# Stepwise mutation of a minibinder against a polymerase nucleotidyl transferase domain

The target was a bacterial polymerase nucleotidyl transferase domain-containing protein.

Target sequence: MDSRADIIEQLKIFRKNLEKRIHVDRVIFFGSRVSGGPGGDSDIDLIVVSEDFAGKRFRHRPLGFYDYWTLEYPVDFLCYTTEEFDKLKDQVTIVRNAVDTGVEIS

Starting binder: QFLLRLRKFLQEKLKNENPEDVKEFLKYIKSMLKNFQRSRRRIERRAAASGGGGSEEKTRRALRRLERLYMRQVKKQYKRFFNEKDDDDLLELQ

This is the structural model for those sequences.
């Protein structure tokens, strides 16, 4: 079982490789694996912010990202444009919760 | 097992959906399945390297947990592809 620090290091590699294809503004690791509470919920929750998602339907934005995914966990990619992210972080949303409690992957 | 359950789920849920949306969804699921198989193989290799009896039960539990997590993710993505309205889903993900 990987430690939280090990997961963060692997996510930095993911971001670095993703940056080869798109401009990446923010990557935020959040959810149960960050806040503790290992229970049965061990998916990785990841917010990706990029202007390059503009014009794409939300559900289509993470297509191709698994090419860079080497972690041995399922992942849920929540992909927002910068404008969407800025709007949602100021409202009572999952984005605001992720900003408040998550880990920035740089 | 997992692949059979996944096939059954997909056959039931996708039979009446728009073919273009089905095509895009299956592309995403196929990529996810590559990850599942990689993770499964790594668990199995660790068990083989460790050897011996008790580790077989631990391995079975780990594989069942992995299967549950991936099936849950498939169901989540199904809802996102076919039940979501983009703006409403963005606002309701809290």
């Amino acid at each position: 079982m990987d430690s939280r620090a090990d997961i963060i290091e692997q996510l930095k590699i993911f971001r670095k490789n993703l940056e080869k294809r798109i401009h990446v503004d923010r990557v935020i690791f959040f959810g149960s694996r960050v806040s503790g509470g290992p229970g049965g919920d061990s998916d990785i929750d990841l917010i990706v912010v990029s202007e390059d998602f503009a014009g794409k339907r939300f559900r289509h934005r993470p297509l191709g990202f698994y090419d860079y995914w080497t972690l041995e966990y399922p992942v849920d990619f929540l992909c927002y444009t910068t404008e969407e992210f800025d709007k949602l972080k100021d409202q009572v949303t999952i984005v605001r919760n992720a900003v408040d409690t998550g880990v920035e992957i740089s | 097992q997992f692949l059979l359950r996944l096939r059954k789920f997909l056959q039931e849920k996708l039979k009446n959906e728009n073919p273009e949306d089905v095509k895009e969804f299956l592309k995403y699921i196929k990529s996810m399945l590559k990850n599942f198989q990689r993770s499964r193989r790594r668990i199995e290799r660790r068990a083989a390297a460790s050897g011996g009896g008790g580790s077989e039960e631990k391995t079975r539990r780990a594989l069942r947990r992995l299967e549950r997590l991936y099936m849950r993710q498939v169901k989540k993505q199904y809802k996102r592809f076919f039940n979501e309205k983009d703006d409403d889903d963005l606002l309701e993900l809290q």

All structures and binding effects described here came from computation rather than measurement.

## 1. S31I + S39R + R72I + F81E

Should S31I + S39R + R72I + F81E be adopted, the prediction ran, the target would be held more weakly. The pose shifted. Binder I31 added packing on target L63, and binder I72 on target P74. Binder R39 left target E72 to hydrogen-bond with the backbone of target T70 and L71, while binder E81 traded packing and a backbone hydrogen bond with target R59 for a salt bridge. No single cause could be assigned, and the starting design remained the incumbent.

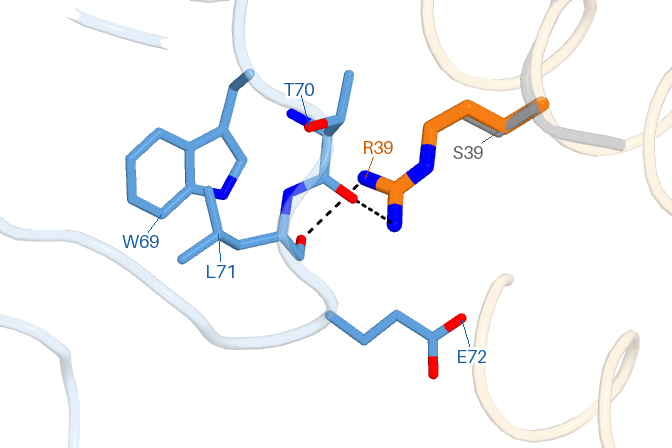
S39R near target W69, T70, L71 and E72, with the old binder laid onto the new pose (old side chain gray, new orange, target residues blue). Only one of the repeated predictions is pictured each time, with dashes for its possible hydrogen bonds; the description keeps to bonds found in a majority of the models.

## 2. R80A

Introduced into the incumbent, R80A produced a large loss in predicted binding and was discarded. From helix 3, binder R80 had packed on target F58 and formed a salt bridge with target D76. Alanine has neither the reach nor the charge for this, and no reliable pose emerged, suggesting that the arginine anchored the interface.

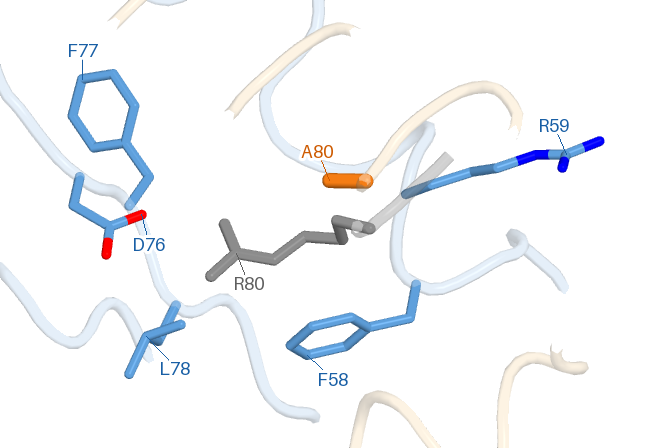
R80A with target F58, R59 and D76.

## 3. D21W + R38F + Q73N + L90Q

D21W + R38F + Q73N + L90Q weakened predicted binding and was dropped. Binder W21 replaced a salt bridge to target R59 with packing, and binder F38 gave up a hydrogen bond to the target W69 backbone to lie against target E72. Binder N73 reached target D43 but lost target V75 and D76, and binder Q90 found no stable partner. The lost polar contacts may have contributed, but none was tested alone.

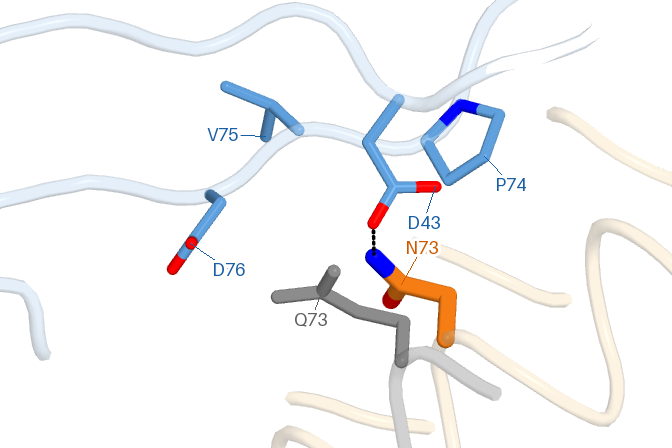
Q73N with target D43, P74, V75 and D76.

## 4. Y28P + M32F + D86R + L90Q

Y28P + M32F + D86R + L90Q, when compared with the incumbent, produced roughly equivalent predicted binding and was not kept. In helix 2, binder P28 lost target P62 but retained L63 and Y66, and binder F32 still packed on target Y66. Binder R86 lost the salt bridge to target R57, and binder Q90 again lacked a steady contact. The pose shifted, and new polar contacts with target D43, D67 and E72 may have offset the losses.

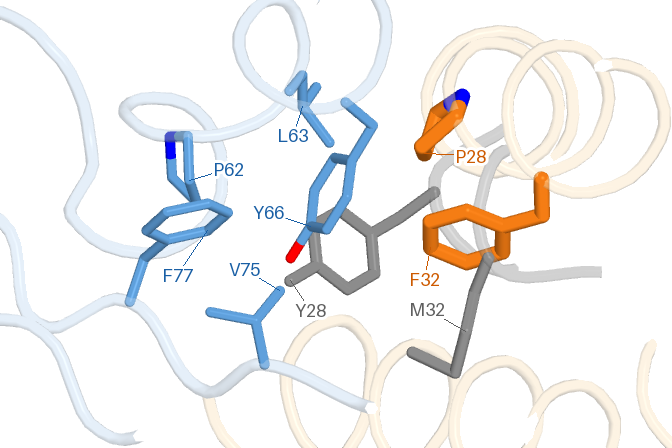
Y28P and M32F with target P62, L63 and Y66.

## 5. L90Q

With L90Q alone in place, the binder appeared in the model to match the incumbent, which was retained. In helix 4, binder L90 had packed on target F58 and Y80. Glutamine kept only F58, while binder D87 gained a hydrogen bond to that residue's backbone. The position evidently tolerated a polar side chain.

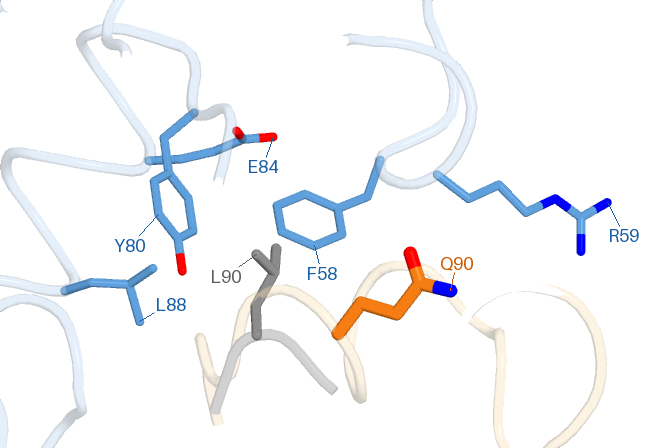
L90Q with target F58 and Y80.

## 6. R80T

Were the binder to take on R80T, the predicted result would be a large loss of binding. Binder T80 packed on target R59 and made a backbone hydrogen bond with it, but the contacts with target F58 and D76 were gone. Helix 2 also lost packing on target H60, P62 and Y66. A short polar residue apparently replaced arginine no better than alanine had, and it was rejected.

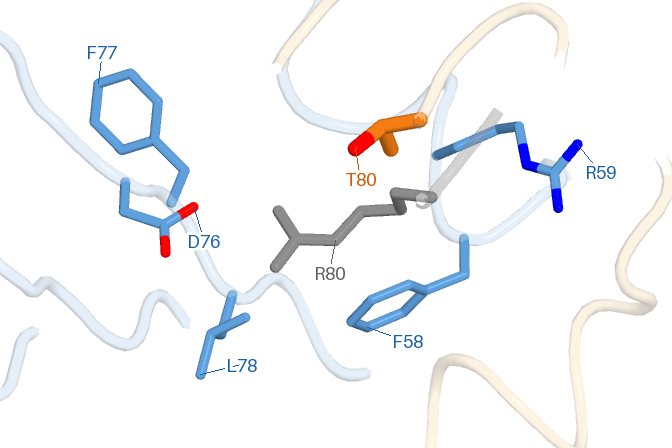
R80T with target F58, R59 and D76.

## 7. F81W

Should F81W be adopted, the model indicated, the target would be held more tightly. Binder W81, in helix 3, preserved the packing and backbone hydrogen bond with target R59 and extended onto target H60 and L63. The larger indole ring probably covered more of this helical surface, outweighing the loss of binder E24's packing on target H60 and binder Q73's hydrogen bond to target V75. This design became the incumbent.

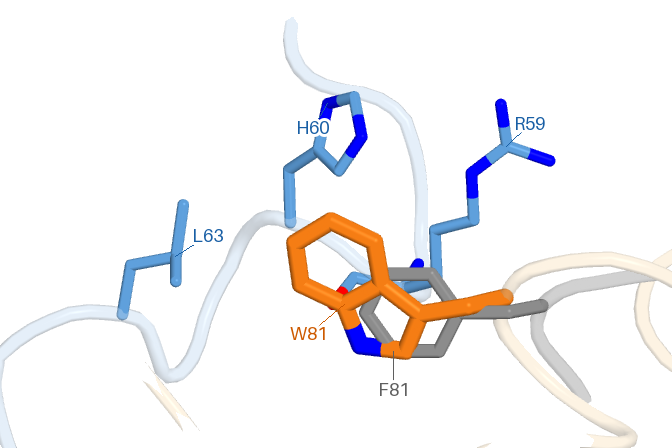
F81W with target R59, H60 and L63.

## 8. R42Q

Introduced into the incumbent, R42Q produced no net change in predicted binding and was not carried forward. Binder Q42, in helix 2, still packed on target E72 but lost the salt bridge to it and a hydrogen bond to the target T70 backbone. Those bonds seemed dispensable, perhaps because binder R68 gained a salt bridge with target D41.

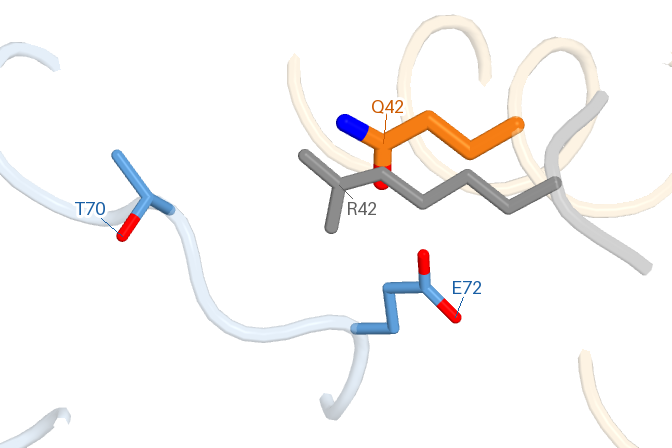
R42Q with target T70 and E72.

## 9. N35I + R42N + W81T + E92L

N35I + R42N + W81T + E92L greatly weakened predicted binding and was discarded. Binder I35 packed on target W69, giving up target Y66 and hydrogen bonds to the backbone of target W69 and L71. Binder N42 made only a hydrogen bond to target E72, and binder L92 remained peripheral. Binder T81 kept its backbone bond to target R59 but lost all the tryptophan's packing. That loss was a plausible contributor, given step 7, though helix 2 also shed contacts with target P62, L63 and Y66.

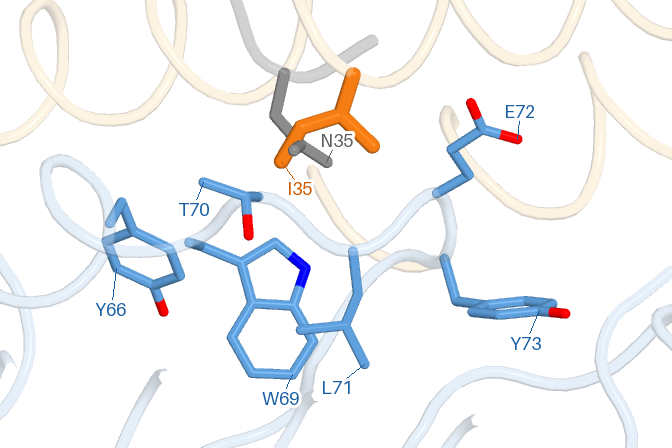
N35I with target Y66, W69 and L71.

## 10. R80D

R80D, when compared with the incumbent, produced far looser predicted binding and was rejected. Binder D80 made no lasting target contact, forfeiting both target F58 and D76. Repulsion from target D76 was possible, but the neutral replacements had also fared very poorly, so the missing long, positive side chain was the simpler explanation.

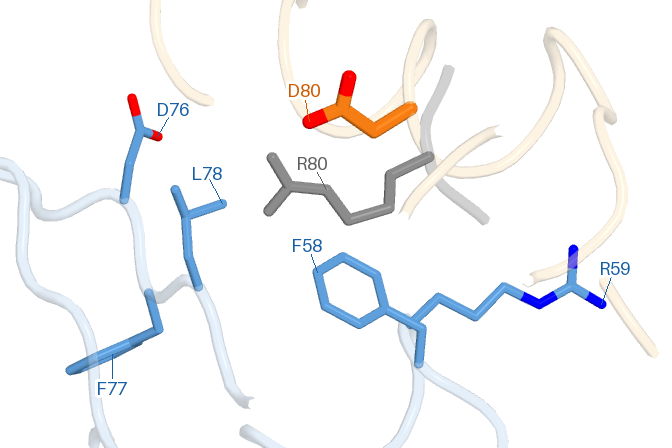
R80D with target F58, R59 and D76.

## 11. E24L

With E24L in place, the binder appeared in the model to outbind the incumbent, and replaced it. Binder E24, in helix 2, had by now only grazed target L63, whereas leucine packed on target H60. A nonpolar side chain probably suited the patch that binder W81 also covered. Binder R68 additionally gained a salt bridge with target D41, and binder D87 packed on target R57.

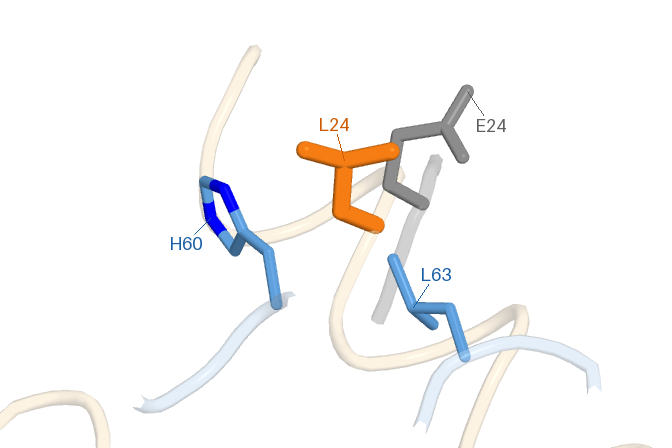
E24L with target H60 and L63.

## 12. L91V

Were the binder to take on L91V, the predicted result would be essentially no change in binding. Binder L91, in helix 4, had packed on target F58, Y80 and E84, while the shorter valine merely brushed target L88. The leucine's packing therefore seemed to contribute little. The incumbent stood.

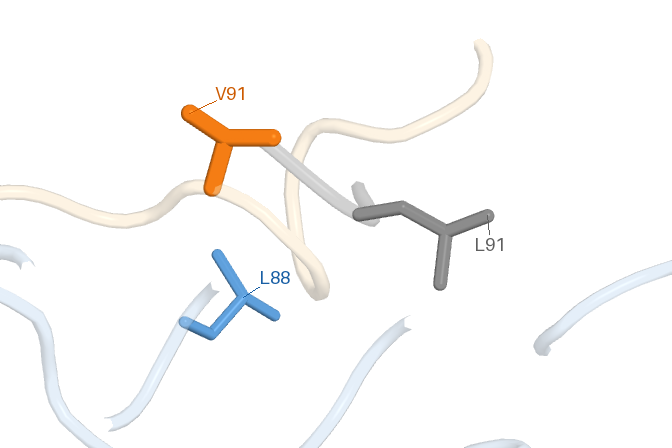
L91V near target L88, with the old binder laid onto the new pose.

## 13. E17K + N35P + Y70F + Q73M

Should E17K + N35P + Y70F + Q73M be adopted, the target was expected to be held more weakly, so the set was dropped. Binder position 17 had no steady contact in either form. Binder P35 packed on target Y66 and W69 but lost a hydrogen bond to the target L71 backbone, and proline may have strained helix 2. Binder F70 lost the tyrosine's packing on target Y73 and P74. Binder M73 exchanged a hydrogen bond to target D43 for broader packing across target D43, P74, V75 and D76. These effects could not be separated.

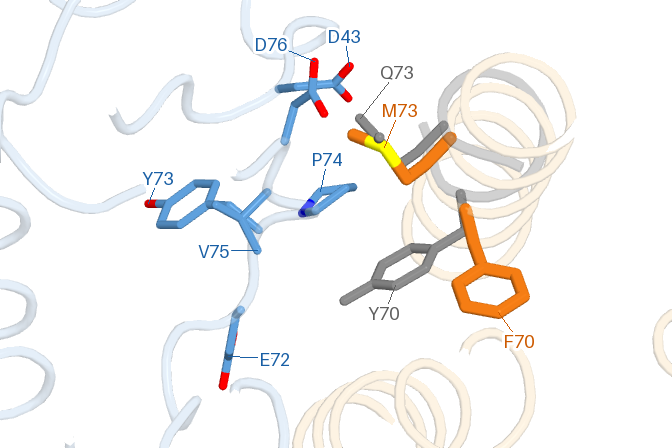
Q73M and Y70F with target D43, Y73, P74, V75 and D76.

## 14. E92L

Introduced into the incumbent, E92L produced no appreciable change in predicted binding and was not kept. Both side chains at this helix 4 position only skimmed target L88, Q91 and T93, so their chemistry probably mattered little.

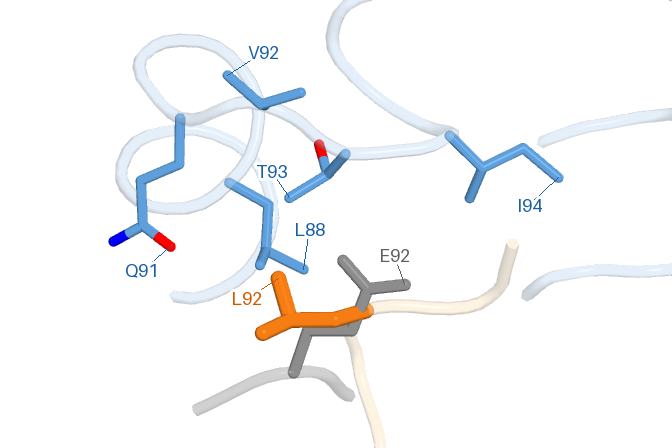
E92L with target L88, Q91 and T93.

## 15. L69D + Q73M + L91P + L93N

L69D + Q73M + L91P + L93N left predicted binding about as it was, and the incumbent stayed. Binder D69 kept target P74 and replaced packing on target D41 and S42 with a hydrogen bond to S42. Binder M73 again spread across target D43 and P74 through D76. In helix 4, binder P91 lost target F58 and Y80, and binder N93 lost target L88. Gains and losses may have cancelled.

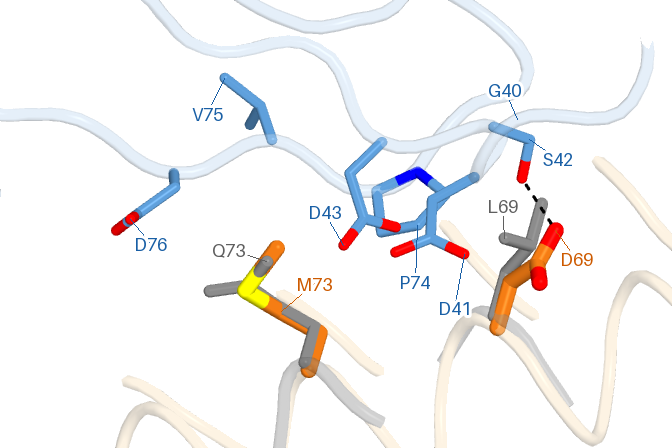
Q73M and L69D with target D41, S42, D43, P74, V75 and D76.

## 16. L90V

L90V, when compared with the incumbent, produced about equivalent predicted binding and was not adopted. Valine packed on target F58 as leucine had, although binder W81 lost its backbone hydrogen bond to target R59. As with glutamine, position 90 seemed permissive.

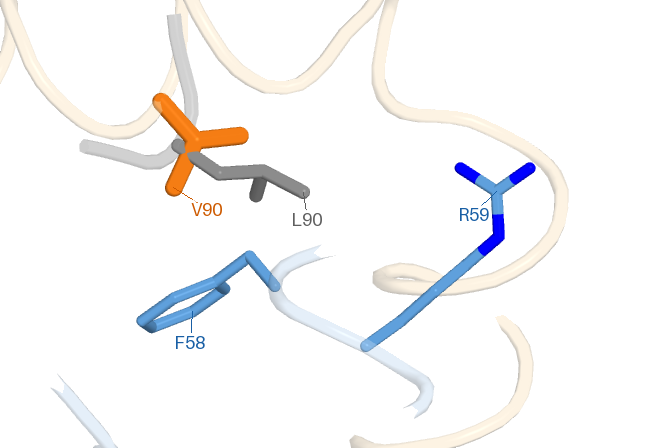
L90V with target F58 and R59.

## 17. K30R + S50A + Q73M + L91A

With K30R + S50A + Q73M + L91A in place, the binder appeared in the model to match the incumbent, which was retained. Binder positions 30 and 50 had no consistent target contact before or after. Binder M73 repeated its broad packing, and binder A91 lost the leucine's contacts, with binder L90 taking over target Y80 and E84. Such substitution by a neighbor could explain the tolerance at position 91.

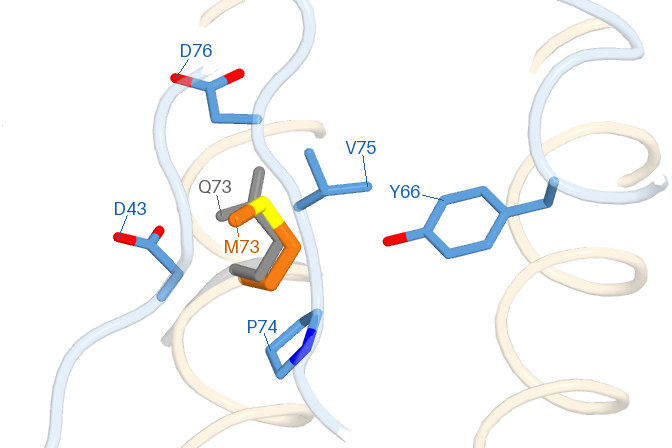
Q73M with target D43, P74, V75 and D76.

## 18. A62R + L69D + Q73M + D88P

Were the binder to take on A62R + L69D + Q73M + D88P, the predicted result would be an improvement in binding. Binder R62, in helix 3, hydrogen-bonded to the target E72 backbone, where alanine had made no steady contact. Binder D69 kept only target P74, binder M73 packed as before, and binder P88, like the aspartate, had no stable partner. Nearby, binder D86 gained packing on target F58 and a salt bridge with target R59. L69D and Q73M had appeared together without net benefit in step 15, which pointed toward A62R or D88P, although neither was isolated. All four mutations were carried forward.

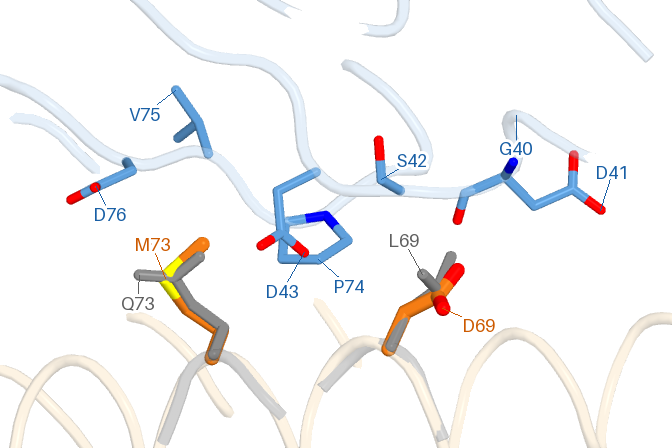
Q73M and L69D with target D41, S42, D43, P74, V75 and D76.

## The best design and what the target favored

The best design carried E24L + A62R + L69D + Q73M + F81W + D88P. Its interface was modelled with confidence, and its predicted binding was far better than that of the starting design.

Final binder: QFLLRLRKFLQEKLKNENPEDVKLFLKYIKSMLKNFQRSRRRIERRAAASGGGGSEEKTRRRLRRLERDYMRMVKKQYKRWFNEKDDPDLLELQ

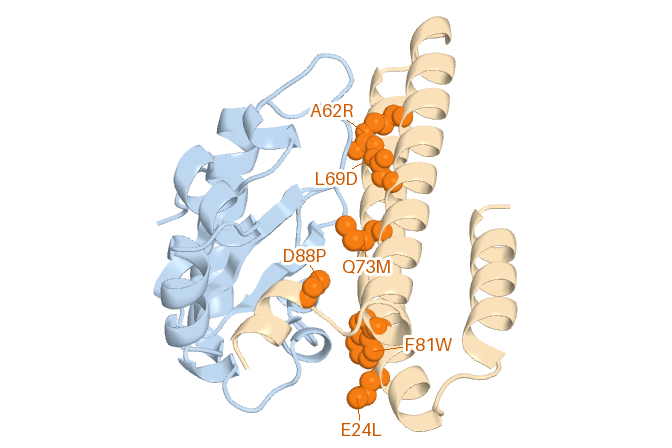
The whole final complex, with the target pale blue, the binder pale orange and side chains that differ from the start as orange spheres.

Above all, the predictions favored arginine at binder position 80, long enough to pack on target F58 and charged to pair with target D76. They also favored a large aromatic at binder 81 against target R59 and H60, and leucine at binder 24 against H60. These two were the only gains traced to single mutations.

Around this core, binder Y28, M32 and N35 covered the target's P62, L63 and Y66 patch, while binder Y70 and M73 lay against target P74. Binder R42, R46 and R62 engaged target E72, and binder K76 and Q77 joined R80 at target D76, consistent with a preference for positive or hydrogen-bonding side chains near those acidic residues. Binder positions 42, 90, 91 and 92 tolerated the single substitutions tried.

The predictions argued most strongly against short or acidic residues at binder 80. Less directly, because these mutations came in groups, they discouraged small or acidic residues at binder 81 and the replacement of binder N35 or Y70.